Substitutions in a nanobody against a DUF1492 domain-containing protein

The target was a DUF1492 domain-containing protein from Lentilactobacillus hilgardii.

Target sequence: MMKKISAKQQRAIDALKHDSDNQLLIQKLQWESTNTDHGDQIENNPQLRDLIYTHEVIKHCLANTSAPTRAIITDMYLHQSDLNTEGIAQKLHMTRRTLYNRRKKFLDELIRLLG

Starting nanobody, numbered sequentially rather than by an antibody scheme: QVQLQESGGGLVQAGGSLTLSCAVSGLTSSIMAMGWFRQAPGKEREFVAAIILKGDLPYYTDSVKGRFTISRDNAKNTVFLQMNSLKPEDTAVYYCAASLSYDIDRFKRPENIDYWGQGTQVTVSS

Folding the sequences together gives this model.
């Protein structure tokens, strides 16, 4: 049975899916801030500030979870597998129920920190 | 415009505990992360711990994980470093540091720190 994804969960999922592209954007914006005559651009760029915070929250959550949960999040969102959810669960040697419970726990903490 | 004042250093026996405090004043609204570095005699200043203030997200160098805890008070004017199970190799001058960025990988490099305290000596006797 597939569980319904809440709006808060979908926003957290979108942050995970975009993390690689956002990391590249962060690097570009930081380089531009350092290599221009705008010495306080980081302070005055809310977009860059918020991207950095979101990335730091994601890194924190990944570092503080178990290896099986990191594998779920990686295969579902960070380096998305061609497999459906059942295929990912089989690949990772767990039931779909276990996969969903681990994912929910991770997303709940991510949602809490993203505010 | 930002001033950092450390306190709580001193002499302690190996296995003991100390709490360092860093009071922050001035234009504090742009500070995004705070933390601690240390410098032992003859060594370069090294990262110890940091906290991202928005989510209270703590980070530690490997040698202090499980022994040191970084935190801050609810008034957001003071950051603490609780140091437990102290070892002689923890002996150093400890510096409070503040950054205008949430980026912890940059925080870990002393050249990226925006504000420094004056340092407080911690000496751990064997």
């Amino acid at each position: 049975m597939m569980k319904k994804i809440s709006a808060k969960q979908q926003r957290a999922i979108d942050a995970l899916k975009h993390d690689s592209d956002n990391q590249l954007l962060i690097q570009k914006l930081q380089w531009e801030s350092t290599n221009t005559d705008h010495g306080d651009q980081i302070e005055n760029n809310p977009q860059l500030r918020d991207l950095i915070y979101t990335h730091e929250v994601i890194k924190h959550c990944l570092a503080n979870t178990s290896a099986p949960t990191r594998a779920i999040i990686t295969d579902m969102y960070l380096h998305q597998s061609d497999l459906n959810t059942e295929g990912i669960a089989q690949k990772l040697h767990m039931t779909r129920r276990t996969l969903y419970n681990r994912r929910k726990k991770f997303l709940d903490e991510l949602i809490r920190l993203l505010g | 415009q930002v001033q950092l004042q450390e306190s709580g250093g001193g002499l302690v026996q190996a296995g003991g505990s100390l709490t360092l405090s860093c009071a922050v004043s001035g234009l504090t609204s742009s500070i995004m992360a705070m933390g601690w570095f240390r410098q032992a005699p003859g060594k370069e200043r090294e990262f110890v711990a940091a906290i991202i203030l928005k989510g209270d997200l703590p980070y530690y160098t490997d040698s202090v994980k499980g022994r040191f805890t970084i935190s801050r008070d609810n008034a957001k004017n003071t950051v603490f470093l609780q140091m437990n199970s102290l070892k002689p190799e923890d002996t150093a001058v400890y510096y409070c540091a503040a950054s205008l960025s949430y980026d912890i990988d940059r925080f870990k490099r002393p050249e990226n720190i925006d504000y420094w305290g004056q340092g407080t000596q911690v000496t751990v006797s064997s």

All structures and effects described here were computed, not measured, with each design judged at its predicted binding interface.

1. Ile104Phe, in CDR3, was predicted to leave binding about unchanged. Ile104 had rested against the target's Glu56 and made a backbone hydrogen bond to it. Phenylalanine kept the bond, which needs no particular side chain, but lost the packing, as did the binder's Ile52. Meanwhile the binder's Tyr59 gained hydrogen bonds to the target's Glu56 and His60. Gains and losses apparently cancelled, and the starting design remained the current lead.

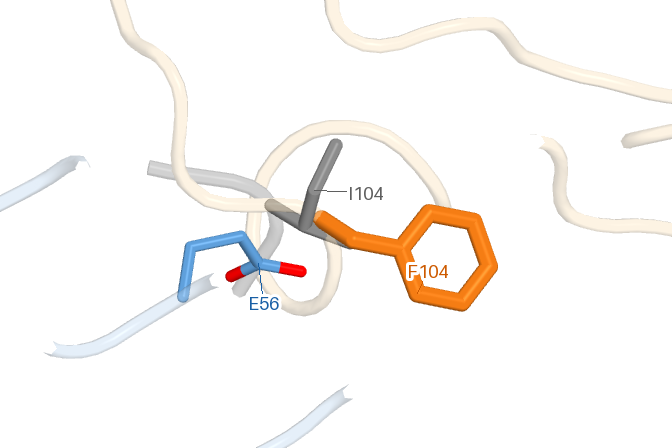
Ile104Phe beside the target's Glu56, with the old side chain in gray, the new one in orange and the target in blue. In every panel, a dashed line is a polar contact in that particular model; the discussion ignores those that don't recur across predictions.

2. Pro58Ile, in CDR2, was predicted to improve binding. Both residues only grazed the target's His60, and the new contacts arose on either side: the binder's Leu57 packed against the target's Glu56, and its Tyr59 hydrogen-bonded to the same glutamate. Proline restricts the backbone, so removing it may have let these neighbours settle onto the target helix. This variant became the current lead.

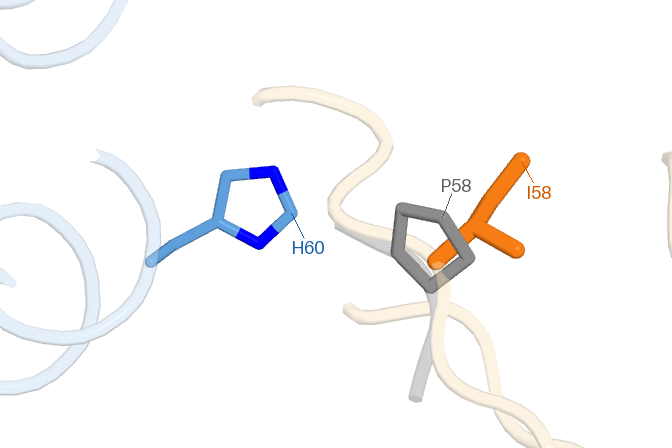
Pro58Ile with the target's His60.

3. Ile58Leu made no appreciable difference to predicted binding. Leucine brushed the target's His60 just as isoleucine had, and a side chain so little engaged probably had little to gain from a change in branching. The current lead kept Ile58.

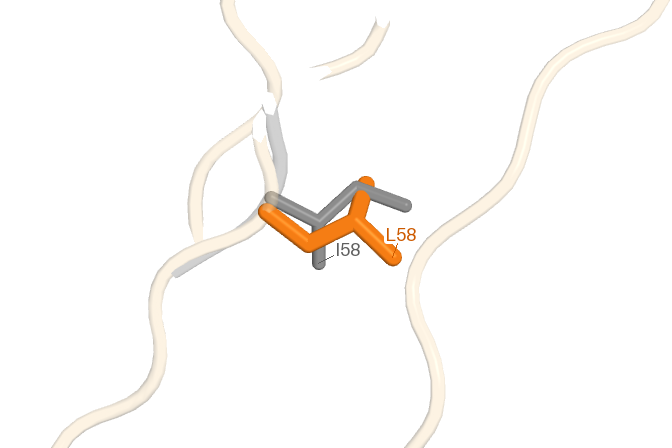
Ile58Leu, with no target residue near enough to be drawn.

4. Ile104Lys was predicted to impair binding severely. Isoleucine had packed against the target's Glu56, whereas the lysine variant could not be placed on the target with confidence. A lysine might seem a natural partner for glutamate, but the target's Lys59 also lay nearby. Since isoleucine and phenylalanine were both tolerated, the site may suit a hydrophobic side chain better than a positive charge. Ile104 stayed.

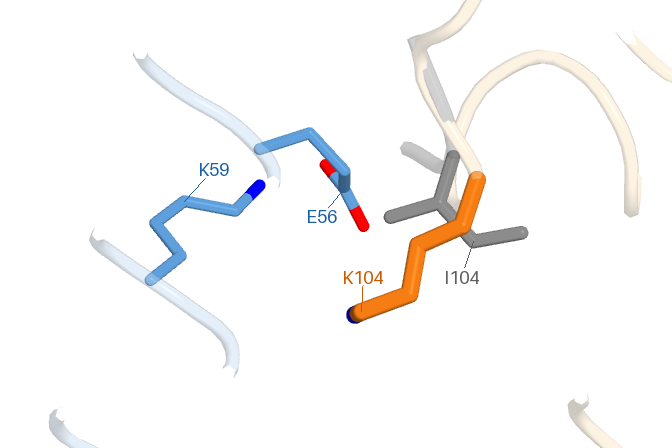
Ile104Lys near the target's Glu56 and Lys59.

5. With Ser101His, in CDR3, binding was predicted to be much impaired. Histidine lay against the target's Ile42 as serine had, and the binder's Tyr102 even gained packing on the target's Ile52. These contacts did not account for the loss, though the larger ring may have been hard for the loop to accommodate. The current lead was unchanged.

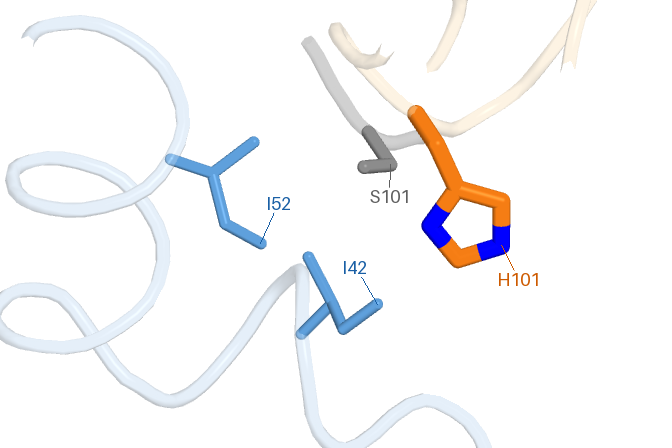
Ser101His with the target's Ile42 and Ile52.

6. Gly55Glu/Tyr59Asn/Asp103Trp was predicted to impair binding greatly and was set aside. In the current lead, Gly55 lay lightly against the target's Tyr53 and Leu113, Tyr59 hydrogen-bonded to the target's Glu56, and Asp103 sat close to that same negative charge. The variant had no reliable pose. Any relief of charge repulsion may have been outweighed by added bulk at 55 and 103 or by the shorter reach of asparagine at 59, but the three effects could not be separated.

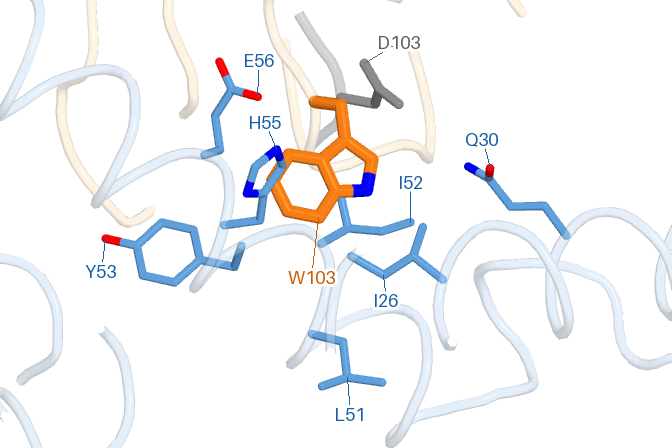
Asp103Trp, from the variant laid onto the earlier pose, among target residues including Ile52, Tyr53, His55 and Glu56.

7. Tyr102Val/Ile104Ala was also predicted to impair binding heavily. Tyr102 had spanned the target's Arg49 and Tyr53, while valine touched the target's Ile52 and Tyr53 and no longer reached the arginine. Ala104 made a backbone hydrogen bond to the target's Glu56 but lacked isoleucine's packing there, and the binder's Ile52 lost its contact with Glu56 too. Shrinking two side chains together probably left too little surface against the helix, and neither substitution was kept.

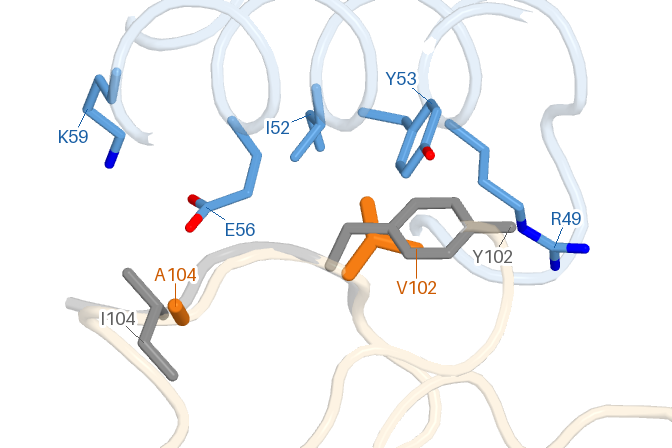
Tyr102Val/Ile104Ala facing the target's Arg49, Ile52, Tyr53, Glu56 and Lys59.

8. For Gly55Ile/Tyr59Asn/Arg106Tyr, the prediction was a large impairment of binding. Arg106 had made only a glancing contact with the target's Gln30, and the variant yielded no trustworthy complex from which to read new contacts. As in step 6, Gly55 gained a side chain and the tyrosine that bonded to the target's Glu56 was removed. Suspicion therefore fell on these two positions, without singling out either. The current lead stood.

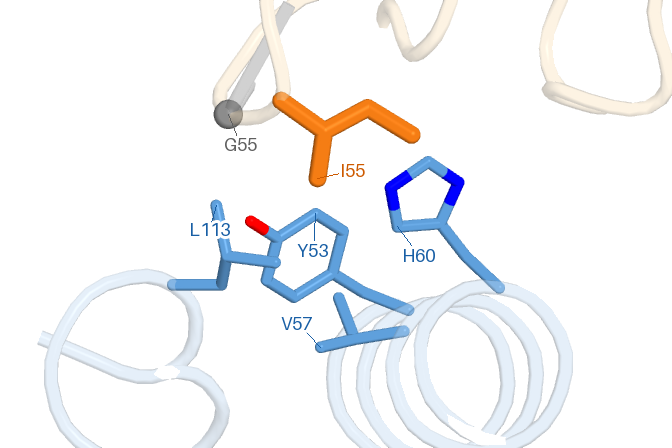
Gly55Ile near the target's Tyr53, Val57, His60 and Leu113.

9. Ala33Gln/Ile58Leu/Ile104Phe was predicted to improve binding. Position 33, in CDR1, had no lasting contact with the target before or after. Leu58 now formed a backbone hydrogen bond to the target's His60, and at 104 packing on the target's Glu56 gave way to a backbone hydrogen bond. Leu58 and Phe104 had each been neutral alone, the latter in the starting design, so the gain may have come from their combination or from an indirect effect of Gln33. All three were carried into the new current lead.

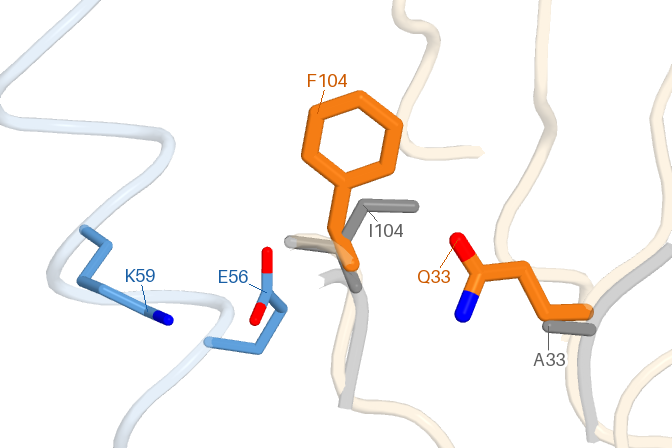
Ile104Phe and Ala33Gln, shown with the target's Glu56 and Lys59.

10. Gly55Trp/Leu58Ser was predicted to impair binding sharply. Gly55 had been just touching the target's Tyr53 and Leu113, and Leu58 had bonded to the target's His60, but the variant's placement was too uncertain to assign contacts. Serine could in principle make the same backbone bond, so crowding by tryptophan was a plausible cause, although it was not tested alone. The current lead retained Gly55 and Leu58.

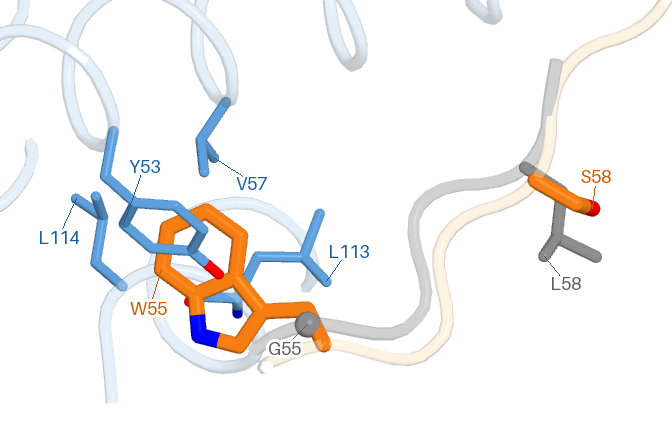
Gly55Trp/Leu58Ser laid onto the earlier pose, with the target's Tyr53, Val57, Leu113 and Leu114.

11. Met32Asp, in CDR1, left predicted binding essentially where it was. Methionine had packed against the target's Arg49. Aspartate formed a salt bridge with it instead, and the binder's Tyr102 added a hydrogen bond to the same arginine. Charged groups pay a price for shedding water, which, with the lost packing, may have offset the new bonds. Met32 remained in the current lead.

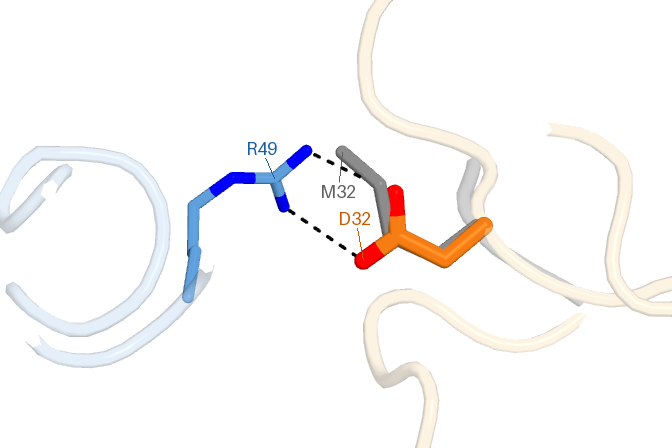
Met32Asp beside the target's Arg49.

12. Ser101Tyr was predicted to impair binding by a wide margin. Serine had skimmed the target's Ile52, whereas tyrosine found no stable partner. Elsewhere, the binder's Lys54 and Asp103 gained salt bridges to the target's Asp50 and Lys59, respectively, and its Leu57 packed on the target's Tyr53, so the contacts offered no clear explanation. Together with step 5, the result suggested that position 101 tolerated rings poorly. The substitution was dropped.

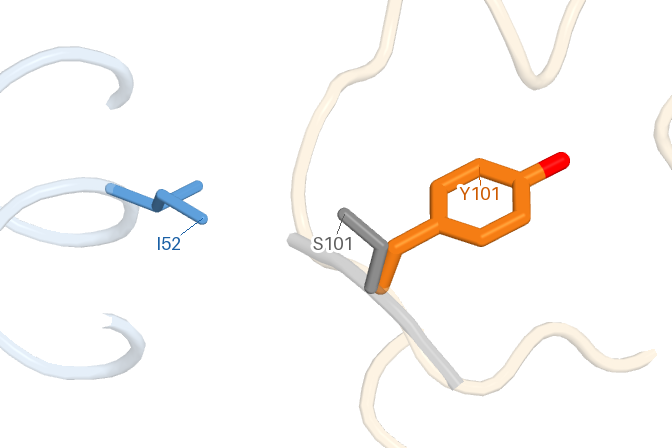
Ser101Tyr near the target's Ile52.

13. Under Gly55Ile/Leu57Ile/Tyr102Lys, binding was predicted to be strongly impaired. Leu57 had nestled among the target's Glu56, Val57, His60 and Leu113, Gly55 had lain beside that patch, and Tyr102 had covered the target's Arg49 and Tyr53. No dependable pose emerged for the variant. Added bulk at 55, altered branching at 57 and a positive charge next to the target's arginine could each have contributed. The current lead was kept.

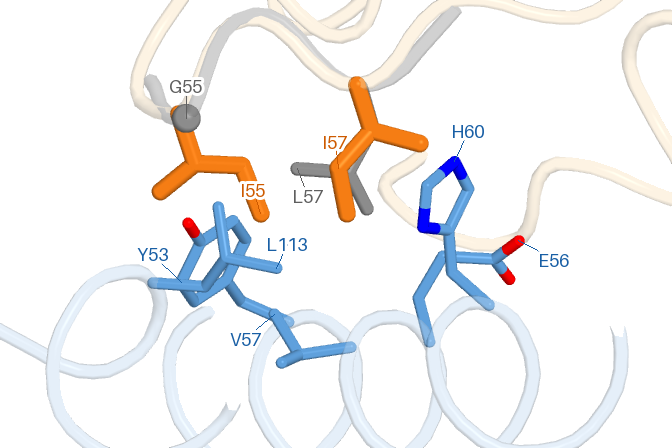
Leu57Ile and Gly55Ile, from the variant laid onto the earlier pose, with the target's Tyr53, Glu56, Val57, His60 and Leu113.

14. Met32Asp/Ser101Gly was predicted to improve binding. As in step 11, Asp32 replaced packing on the target's Arg49 with a salt bridge, and the binder's Tyr102 hydrogen-bonded to that arginine. Position 101 traded a faint contact with the target's Ile52 for one with Arg49. Because Met32Asp alone had been neutral on the same design, glycine appeared to make the difference, at least alongside Asp32. Its small size or flexibility may have helped CDR3 fit around the arginine. This pair entered the current lead.

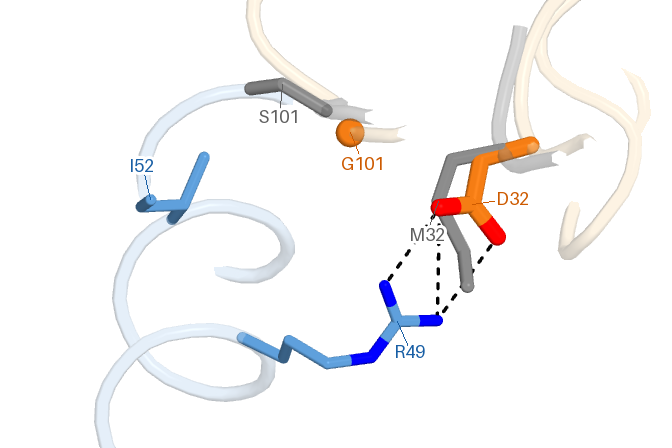
Met32Asp/Ser101Gly with the target's Arg49 and Ile52.

15. Asp32Ser was predicted to impair binding. The salt bridge to the target's Arg49 became a hydrogen bond, and the binder's Leu100 added a backbone hydrogen bond to the arginine. These apparently did not compensate, perhaps because serine offered neither aspartate's charge nor methionine's packing surface. Asp32 was retained.

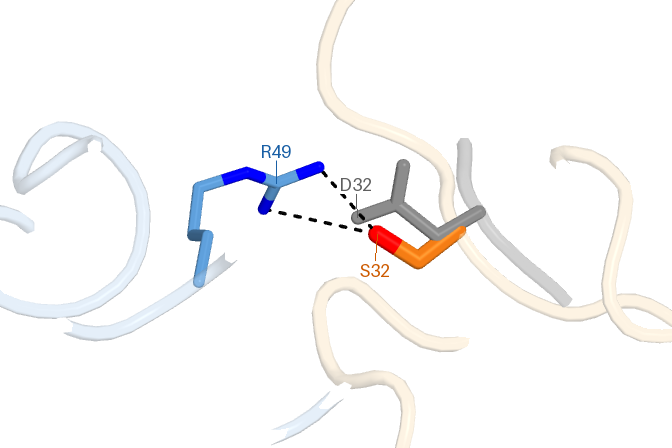
Asp32Ser beside the target's Arg49.

16. Asp32Asn/Ile52Leu was predicted to impair binding substantially. Uncharged Asn32 scarcely reached the target's Arg49, and the binder's Tyr102 lost its hydrogen bond there. In CDR2, Leu52 kept isoleucine's packing on the target's Glu56 and added the target's Tyr53, while the two extra salt bridges of step 12 reappeared. The weakened hold on Arg49 was a likely cause, consistent with step 15, but a cost from Leu52 could not be excluded. Neither substitution was adopted.

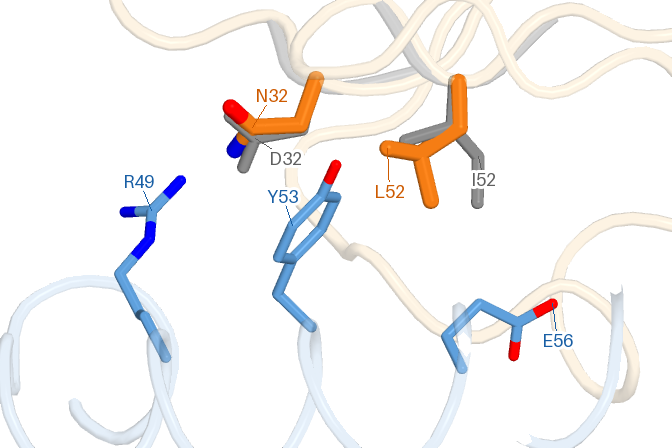
Asp32Asn/Ile52Leu with the target's Arg49, Tyr53 and Glu56.

The best design overall came from step 14 and differed from the start by Met32Asp/Ala33Gln/Pro58Leu/Ser101Gly/Ile104Phe. It was predicted to bind far better than the starting nanobody, with a confidently modelled interface.

Final sequence: QVQLQESGGGLVQAGGSLTLSCAVSGLTSSIDQMGWFRQAPGKEREFVAAIILKGDLLYYTDSVKGRFTISRDNAKNTVFLQMNSLKPEDTAVYYCAASLGYDFDRFKRPENIDYWGQGTQVTVSS

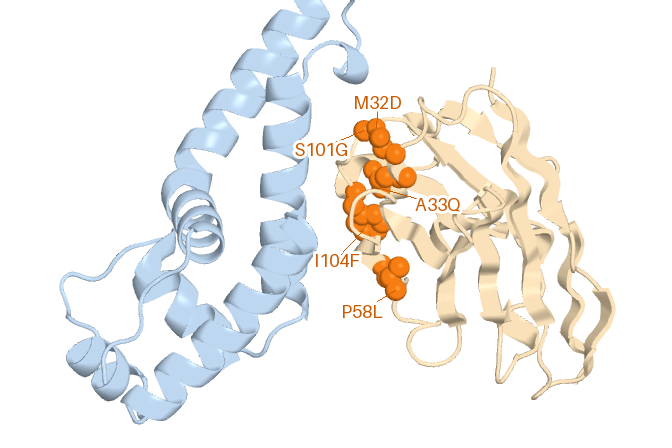
The whole final complex, with the target in pale blue, the binder in pale orange and the side chains that differ from the start as orange spheres.

Taken together, the predictions favored a binder that held a helical face of the target from Arg49 to His60. At the target's Arg49, the preferred arrangement was aspartate at binder position 32, glycine at 101 and tyrosine at 102, whose ring also covered the target's Tyr53. The target's Glu56 was met by packing from the binder's Ile52, a hydrogen bond from its Tyr59 and a backbone bond from position 104, where phenylalanine or isoleucine served. The binder's Leu57 covered the largely hydrophobic patch of the target's Tyr53, Val57, His60 and Leu113, with leucine or isoleucine preferred to proline at 58. The binder's Gly55 bonded through its backbone to the target's Tyr53, and its Asp105 paired with the target's Lys59.

The predictions argued against rings at binder position 101, lysine at 104 and a small neutral residue in place of Asp32. They also disfavored replacing Gly55, Tyr59 or Tyr102, although those were only ever changed in combination with other positions. Extra contacts alone were a poor guide, since several variants gained salt bridges or hydrogen bonds and were still predicted to bind less well.